Designing a minibinder against FtsE

The target is the cell division ATP-binding protein FtsE from Bacteroidota.

Target sequence: MDEALIRYKNVYINQQELGVLEDVNLELNKGEFVYLIGKVGSGKTSLLKTIYGELDIQSGEAEVLGYNMTNIKRKHIPELRRRLGIVFQDFQLLTDRTVHANLSFVLRATGWTNKATIKARIEEVLDQVGMTGKGYKMPNELSGGEQQRIVIARAILNRPDIILADEPTGNLDTETGRKIVELLKSICATGSAIMMTTHNLHLLSEYPGVVYRFENHHIKEVTHEYSRMERSQNETEKGEKTTVTPQETAE

Starting binder sequence: GRDELIDESMLNLFKFAKEKKKILASAYDDRVDEIEEEGGDDADEQIAELYKAFKKADEAIYQEFRRILRKIGEIFGFSEQSYKFLDSIYPYL

A model of the two together, with the target as the first chain:
């Protein structure tokens, strides 16, 4: 049985007494890639805020990384957040210093003290995001796609369990955006679960994952609407996952 | 050099804010536990009022953080994107 990293059941999300989302049911499992889609203002960012403890949850069952989000103690919120990696649409790099210095600052701010270990970790994540040897560059010397790769490198520095990506391709052209999703998929395959908001629906059929649609204050899983198998004319039949567990043992 | 001084100034500000937030969070959590152990008829109301006080104090720490961040940025000429980045770290402290 896979343990869910995030499990929301019957969760109501309010922001300043306004109902944003009703009866939220969703899961994020280890190694899973989840898309959140919907119109601007449909509550995608509010959902992410509940996951990293910025927006409180007062009703329903809401568990994130083993914490009950309805009664999480305030002293544990920084612990929760250090297990999360966050990627924003705005690149948000320190423009007055190099890529290496950007990453070093984050590690030092999160408690790393050994220079050799910091350097090794930075080199490792730069390799992981396809930016090998580019630590010396300034952010303004990078393309938008390269800047986003550095933001992703920053998000994985502390080896998070979950990466939350809020419109990570929103400032990128289509082809560059595809490469960023490919990178996120590869990171997902090596350990971190990913939850990504996007308005670029072409990505969903090219890079399959679990899909939740935000509409009319509700969230609905709609993965089947974006499955390449369900969209194939030649196959005609939806490939339902059958129970493949061993049959009851005969004596 | 200059970059090292900027980094040390910012890391010191973050450390200071982190300590203040930790003290506030612990005090709040401890007081909630005390109220629940006492079990008075108005425990829920007491916790609600305590939460309002906590949010107000937490906001005060944030405004002090922002004020100091702005002063450091004026001294060293921070870009608006640098302000946004550094401000975005505060919730995670």
């Amino acid at each position: 049985m896979d343990e869910a990293l995030i499990r929301y059941k019957n969760v109501y999300i309010n922001q300043q007494e306004l109902g944003v989302l009703e009866d939220v049911n969703l899961e994020l499992n280890k190694g899973e890639f989840v898309y959140l889609i919907g119109k601007v203002g449909s509550g995608k960012t509010s959902l992410l805020k509940t996951i990293y403890g910025e927006l409180d949850i007062q009703s329903g069952e809401a568990e994130v990384l083993g914490y009950n989000m309805t009664n999480i103690k305030r002293k544990h919120i920084p612990e929760l957040r250090r297990r999360l990696g966050i990627v924003f649409q705005d690149f948000q790099l320190l423009t007055d210093r190099t890529v290496h210095a950007n990453l070093s600052f984050v590690l030092r701010a999160t408690g790393w003290t050994n220079k050799a270990t910091i350097k090794a970790r930075i080199e490792e994540v730069l390799d992981q995001v396809g930016m090998t040897g580019k630590g010396y560059k300034m952010p303004n010397e990078l393309s938008g796609g390269e800047q986003q790769r550095i933001v992703i490198a920053r998000a994985i520095l502390n080896r998070p369990d979950i990466i939350l990506a809020d419109e990570p391709t929103g400032n990128l052209d289509t082809e560059t955006g595809r490469k960023i999703v490919e990178l996120l998929k590869s990171i997902c395959a090596t350990g971190s679960a990913i939850m990504m908001t996007t308005h670029n629906l072409h990505l969903l059929s090219e890079y399959p994952g679990v899909v939740y649609r935000f509409e009319n204050h509700h969230i609905k899983e709609v993965t089947h609407e974006y499955s390449r198998m369900e969209r194939s004319q030649n196959e005609t039949e939806k490939g339902e996952k059958t129970t493949v567990t061993p049959q009851e043992t005969a004596e | 050099g200059r970059d090292e001084l900027i980094d040390e100034s910012m890391l010191n500000l973050f450390k200071f804010a982190k300590e203040k937030k930790k003290i506030l969070a612990s005090a709040y959590d401890d007081r909630v536990d005390e109220i629940e152990e006492e079990g008075g008829d108005d425990a829920d109301e007491q916790i609600a009022e305590l939460y309002k006080a906590f949010k107000k104090a937490d906001e005060a720490i944030y405004q002090e953080f922002r004020r100091i961040l702005r002063k450091i940025g004026e001294i060293f000429g921070f870009s608006e994107q640098s302000y946004k980045f550094l401000d975005s770290i505060y919730p995670y402290l």

Every structure and binding outcome here comes from computation, and none from experiment.

The first trial makes the swap Y92L in the binder's third helix, and predicted binding is unchanged. Tyrosine lies against the target's Arg81 and Ile86, while leucine reaches only Arg81, so the ring seems dispensable in this setting. The starting sequence remains the best design so far, and a swap is carried forward only if it improves the prediction.

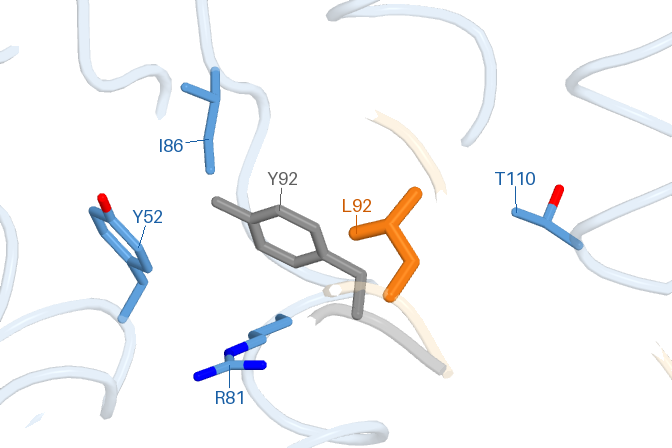
Y92L, with the old side chain gray, the new one orange, and target residues Tyr52, Arg81, Ile86 and Thr110 blue. Dashes in these pictures mark polar contacts in a single prediction; some don't hold up in repeat predictions, and the text doesn't count them.

F14E, in the first helix, is predicted to be severely damaging. The binder's Phe14 rests on the target's Phe105 and Ala109, but with glutamate the binder can no longer be placed reliably. A likely reason is that a charge pressed against nonpolar side chains gives up its water and finds no partner in return.

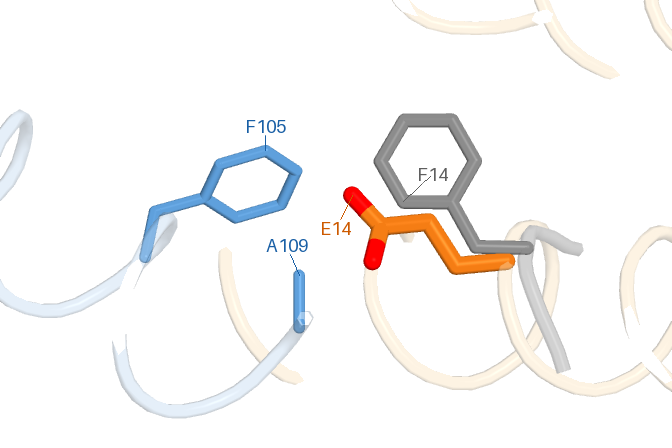
F14E beside the target's Phe105 and Ala109.

In the second helix, F54D is predicted to be tolerated. Phenylalanine leans on the target's Arg74, and aspartate forms a salt bridge with it instead. The binder's Gln81 also comes to touch target Gln92. Arginine offers both a flat surface and a positive charge, which may be why such different partners serve about equally.

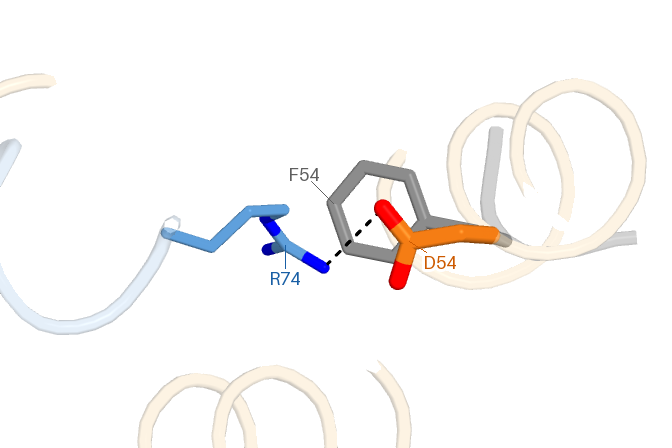
F54D with the target's Arg74.

S88V, in the third helix, leaves predicted binding unchanged. Serine's hydrogen bond to the target's Gln92 gives way to nonpolar contact with its Phe88. Nearby, binder Ile89 picks up target Val106, while binder Leu86 loses target Leu94. The gains and losses appear to cancel.

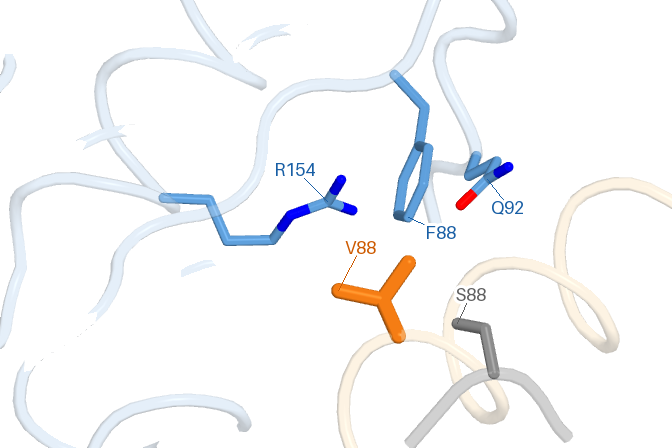
S88V among target residues Phe88, Gln92 and Arg154.

With Y28Q in the first helix, predicted binding is greatly reduced. The binder's Tyr28 lies against target Arg74, whereas the glutamine variant yields no dependable arrangement of the complex. The broad ring probably gives the arginine a support that a flexible amide cannot.

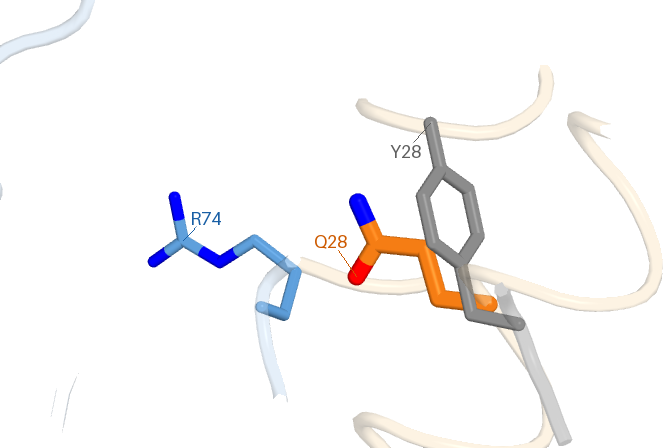
Y28Q next to the target's Arg74.

D33N, further along that helix, is predicted to be harmful. The binder's Asp33 forms a salt bridge with target Lys73, and after the swap the binder's position is uncertain. Asparagine has nearly the same shape but is neutral, which points to the charge as the useful feature.

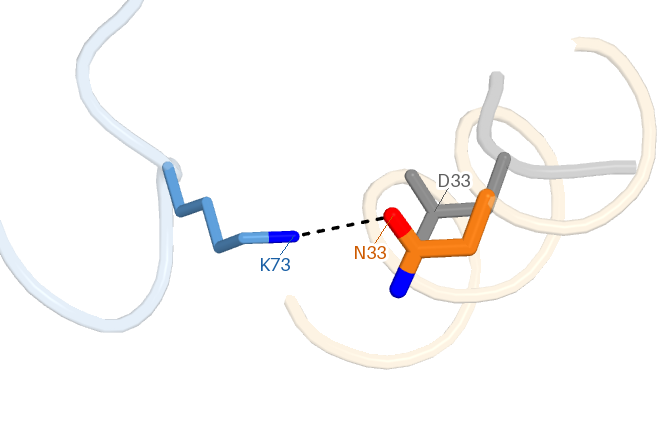
D33N with the target's Lys73.

D33K also reduces predicted binding. Lysine puts a positive charge where aspartate pairs with target Lys73, and again no trustworthy complex emerges. Since both removing and reversing the charge hurt, this position seems to need an acidic side chain.

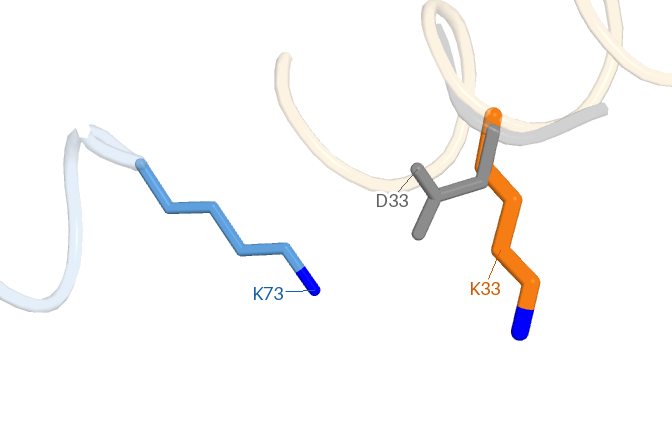
D33K with the target's Lys73.

K84N, in the third helix, is predicted to be harmless. Lysine only grazes the target's Gln92 and asparagine makes no consistent contact, so there is apparently little to lose.

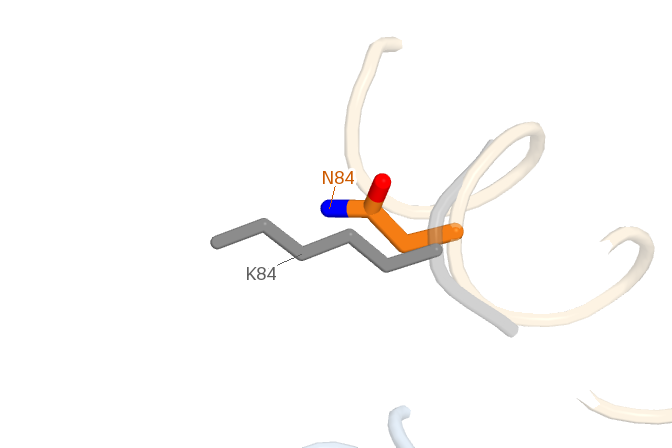
K84N, with no target residue near enough to draw.

P91I, near the end of the third helix, greatly improves predicted binding. The backbone hydrogen bond to target Arg81 survives, and isoleucine adds contact with the target's Tyr52 and Phe88. Its branched side chain plausibly covers nonpolar surface that compact proline cannot reach, and it also restores the backbone NH that proline lacks. The neighbors adjust too: binder Ser88 gains a hydrogen bond to target Arg154, while binder Tyr92 leaves target Ile86 and bonds to the backbone of target Leu84. This variant becomes the best design so far.

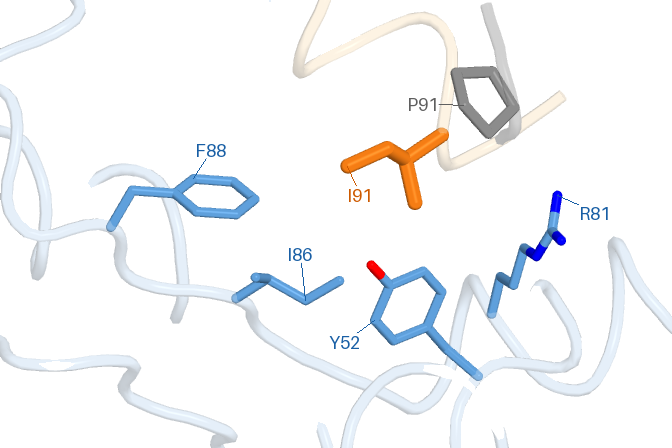
P91I among target residues Tyr52, Arg81, Ile86 and Phe88.

On that background, F14Y is predicted to be advantageous. Here the binder's Phe14 touches only target Phe105, while tyrosine reaches Ala109 as well. Binder Gln81 and Ile89 gain contact with target Phe91 and Ala109, respectively, although binder Glu8 loses a salt bridge to target Arg108 and binder Lys55 nears the similarly charged target Arg74. Unlike glutamate, tyrosine keeps an uncharged ring, and fuller coverage of this patch may explain the gain. F14Y is kept alongside P91I.

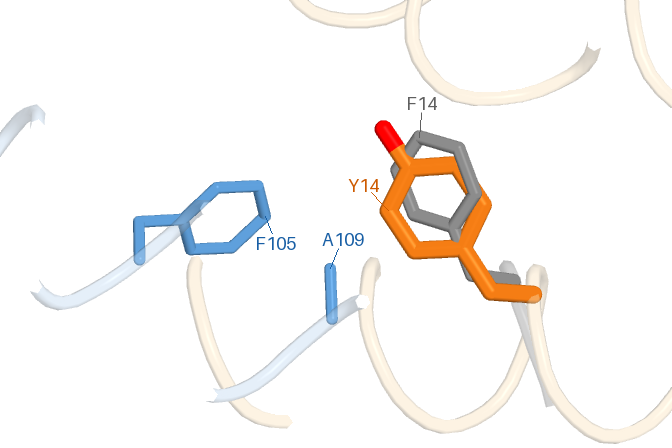
F14Y beside the target's Phe105 and Ala109.

Predicted binding is unchanged by S26N in the first helix. Serine has no regular partner on the target and asparagine merely brushes its Lys75, suggesting a position at the fringe of the interface.

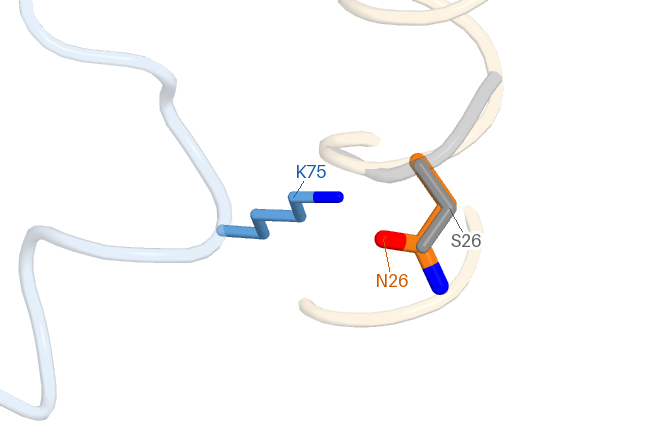
S26N near the target's Lys75.

F85S, in the third helix, is predicted to be very harmful. The phenylalanine nestles among the target's Gln92, Leu93, Leu94, Phe105, Val106 and Arg154. Serine still touches the leucines and makes hydrogen bonds to Arg154 and the Gln92 backbone, but it loses Phe105 and Val106. Among other shifts, binder Tyr14 lets go of target Ala109, and binder Ser88 loses its bond to target Gln92. The new polar contacts seem unable to replace a large ring in a mostly nonpolar pocket.

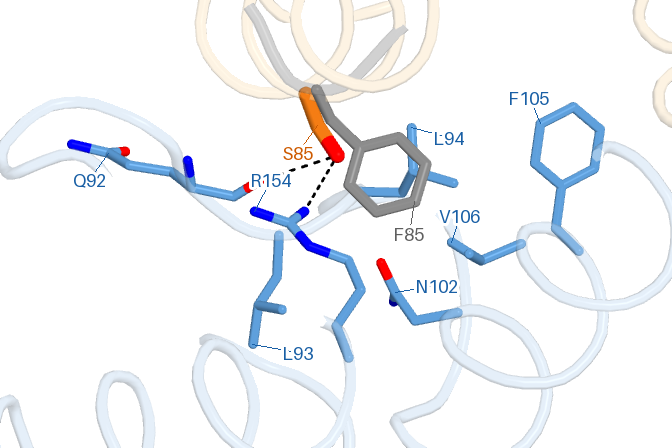
F85S among target residues Gln92, Leu93, Leu94, Asn102, Phe105, Val106 and Arg154.

F54L is predicted to be tolerated. Leucine sits against target Arg74 as phenylalanine does, though binder Lys55 loses a salt bridge to target Asp56. With aspartate also accepted earlier, binder position 54 looks permissive.

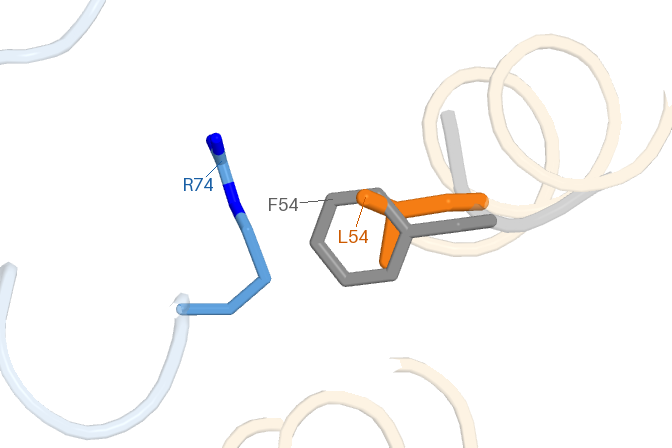
F54L with the target's Arg74.

In the third helix, L86Y is predicted to be helpful. Both side chains contact the target's Leu94 and Phe105, so the local partners alone do not explain the result. Elsewhere, binder Asp3 settles against target Arg97 with a salt bridge and a backbone hydrogen bond, while binder Ser79 and Gln81 lose contacts around target Phe91 and Thr95. The gain could come from the larger ring, the new hold on Arg97, or both. L86Y joins the best design so far.

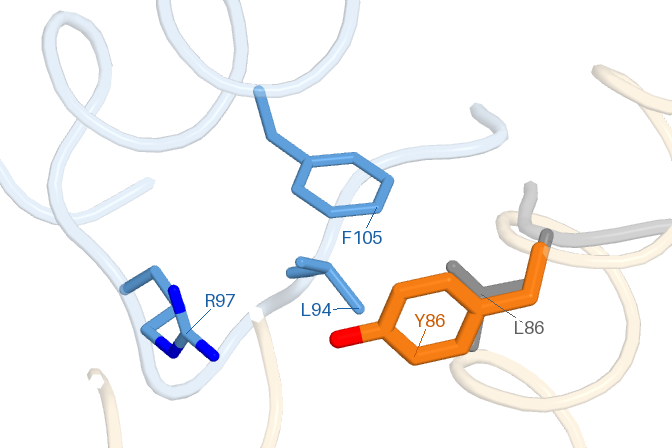
L86Y with target residues Leu94, Arg97 and Phe105.

K84R leaves predicted binding about where it was. Lysine skims the target's Asp90 and Gln92, and arginine finds no lasting partner. Binder Tyr92 loses its contacts with target Arg82 and Leu84 at no evident cost.

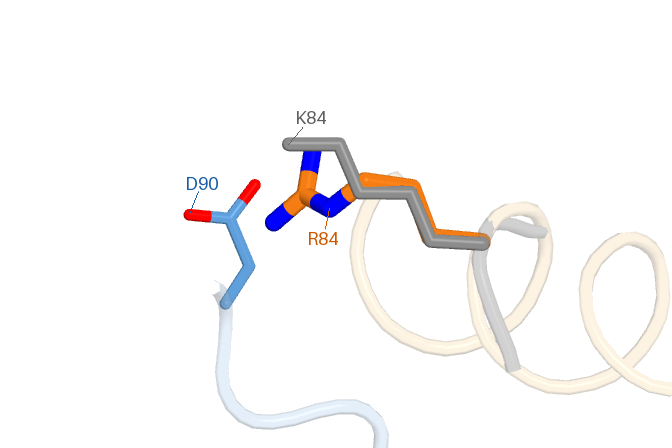
K84R near the target's Asp90.

Y51R, in the second helix, is predicted to be harmless. Tyrosine touches and hydrogen-bonds to target Asp56. Arginine makes a salt bridge there but also approaches the positive target Arg74, so repulsion may offset the attraction.

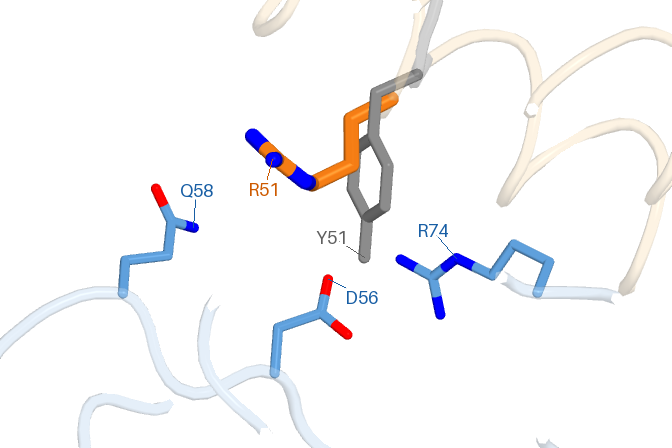
Y51R with target residues Asp56, Gln58 and Arg74.

With K71Y, also in the second helix, predicted binding is unchanged. Neither side chain engages the target consistently, and binder Tyr92 again parts from target Arg82 without apparent penalty.

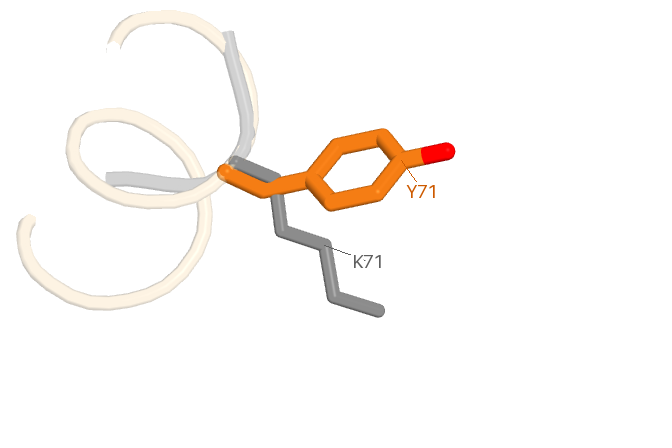
K71Y, with no target residue close enough to show.

The best design overall carries P91I, F14Y and L86Y. Its interface is modelled with confidence, and its predicted binding is greatly improved over the start.

Final binder sequence: GRDELIDESMLNLYKFAKEKKKILASAYDDRVDEIEEEGGDDADEQIAELYKAFKKADEAIYQEFRRILRKIGEIFGFSEQSYKFYDSIYIYL

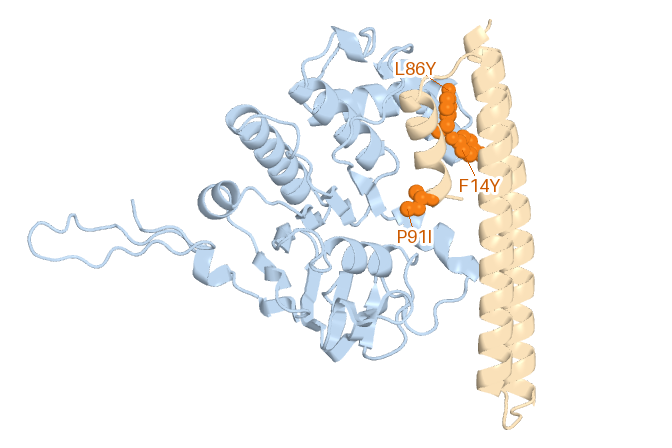
The whole final complex, with the target pale blue, the binder pale orange, and the side chains changed by F14Y, L86Y and P91I as orange spheres.

Against this target, the predictions favor large, uncharged side chains over its Leu94, Phe105, Val106 and Ala109. On the binder that means phenylalanine at 85 and tyrosine at 14 and 86, along with isoleucine at 91 to reach the surface around target Tyr52. At the target's positively charged Lys73 and Arg74, they favor an acidic residue at binder position 33 and an aromatic ring at 28.

Binder positions 26, 51, 54, 71, 84, 88 and 92 accept the swaps tried, and trading an existing contact for a salt bridge at 51 or 54 brings no predicted gain. The changes the predictions warn against are a negative charge at 14, a smaller polar side chain in place of the ring at 28 or 85, and loss or reversal of the charge at 33.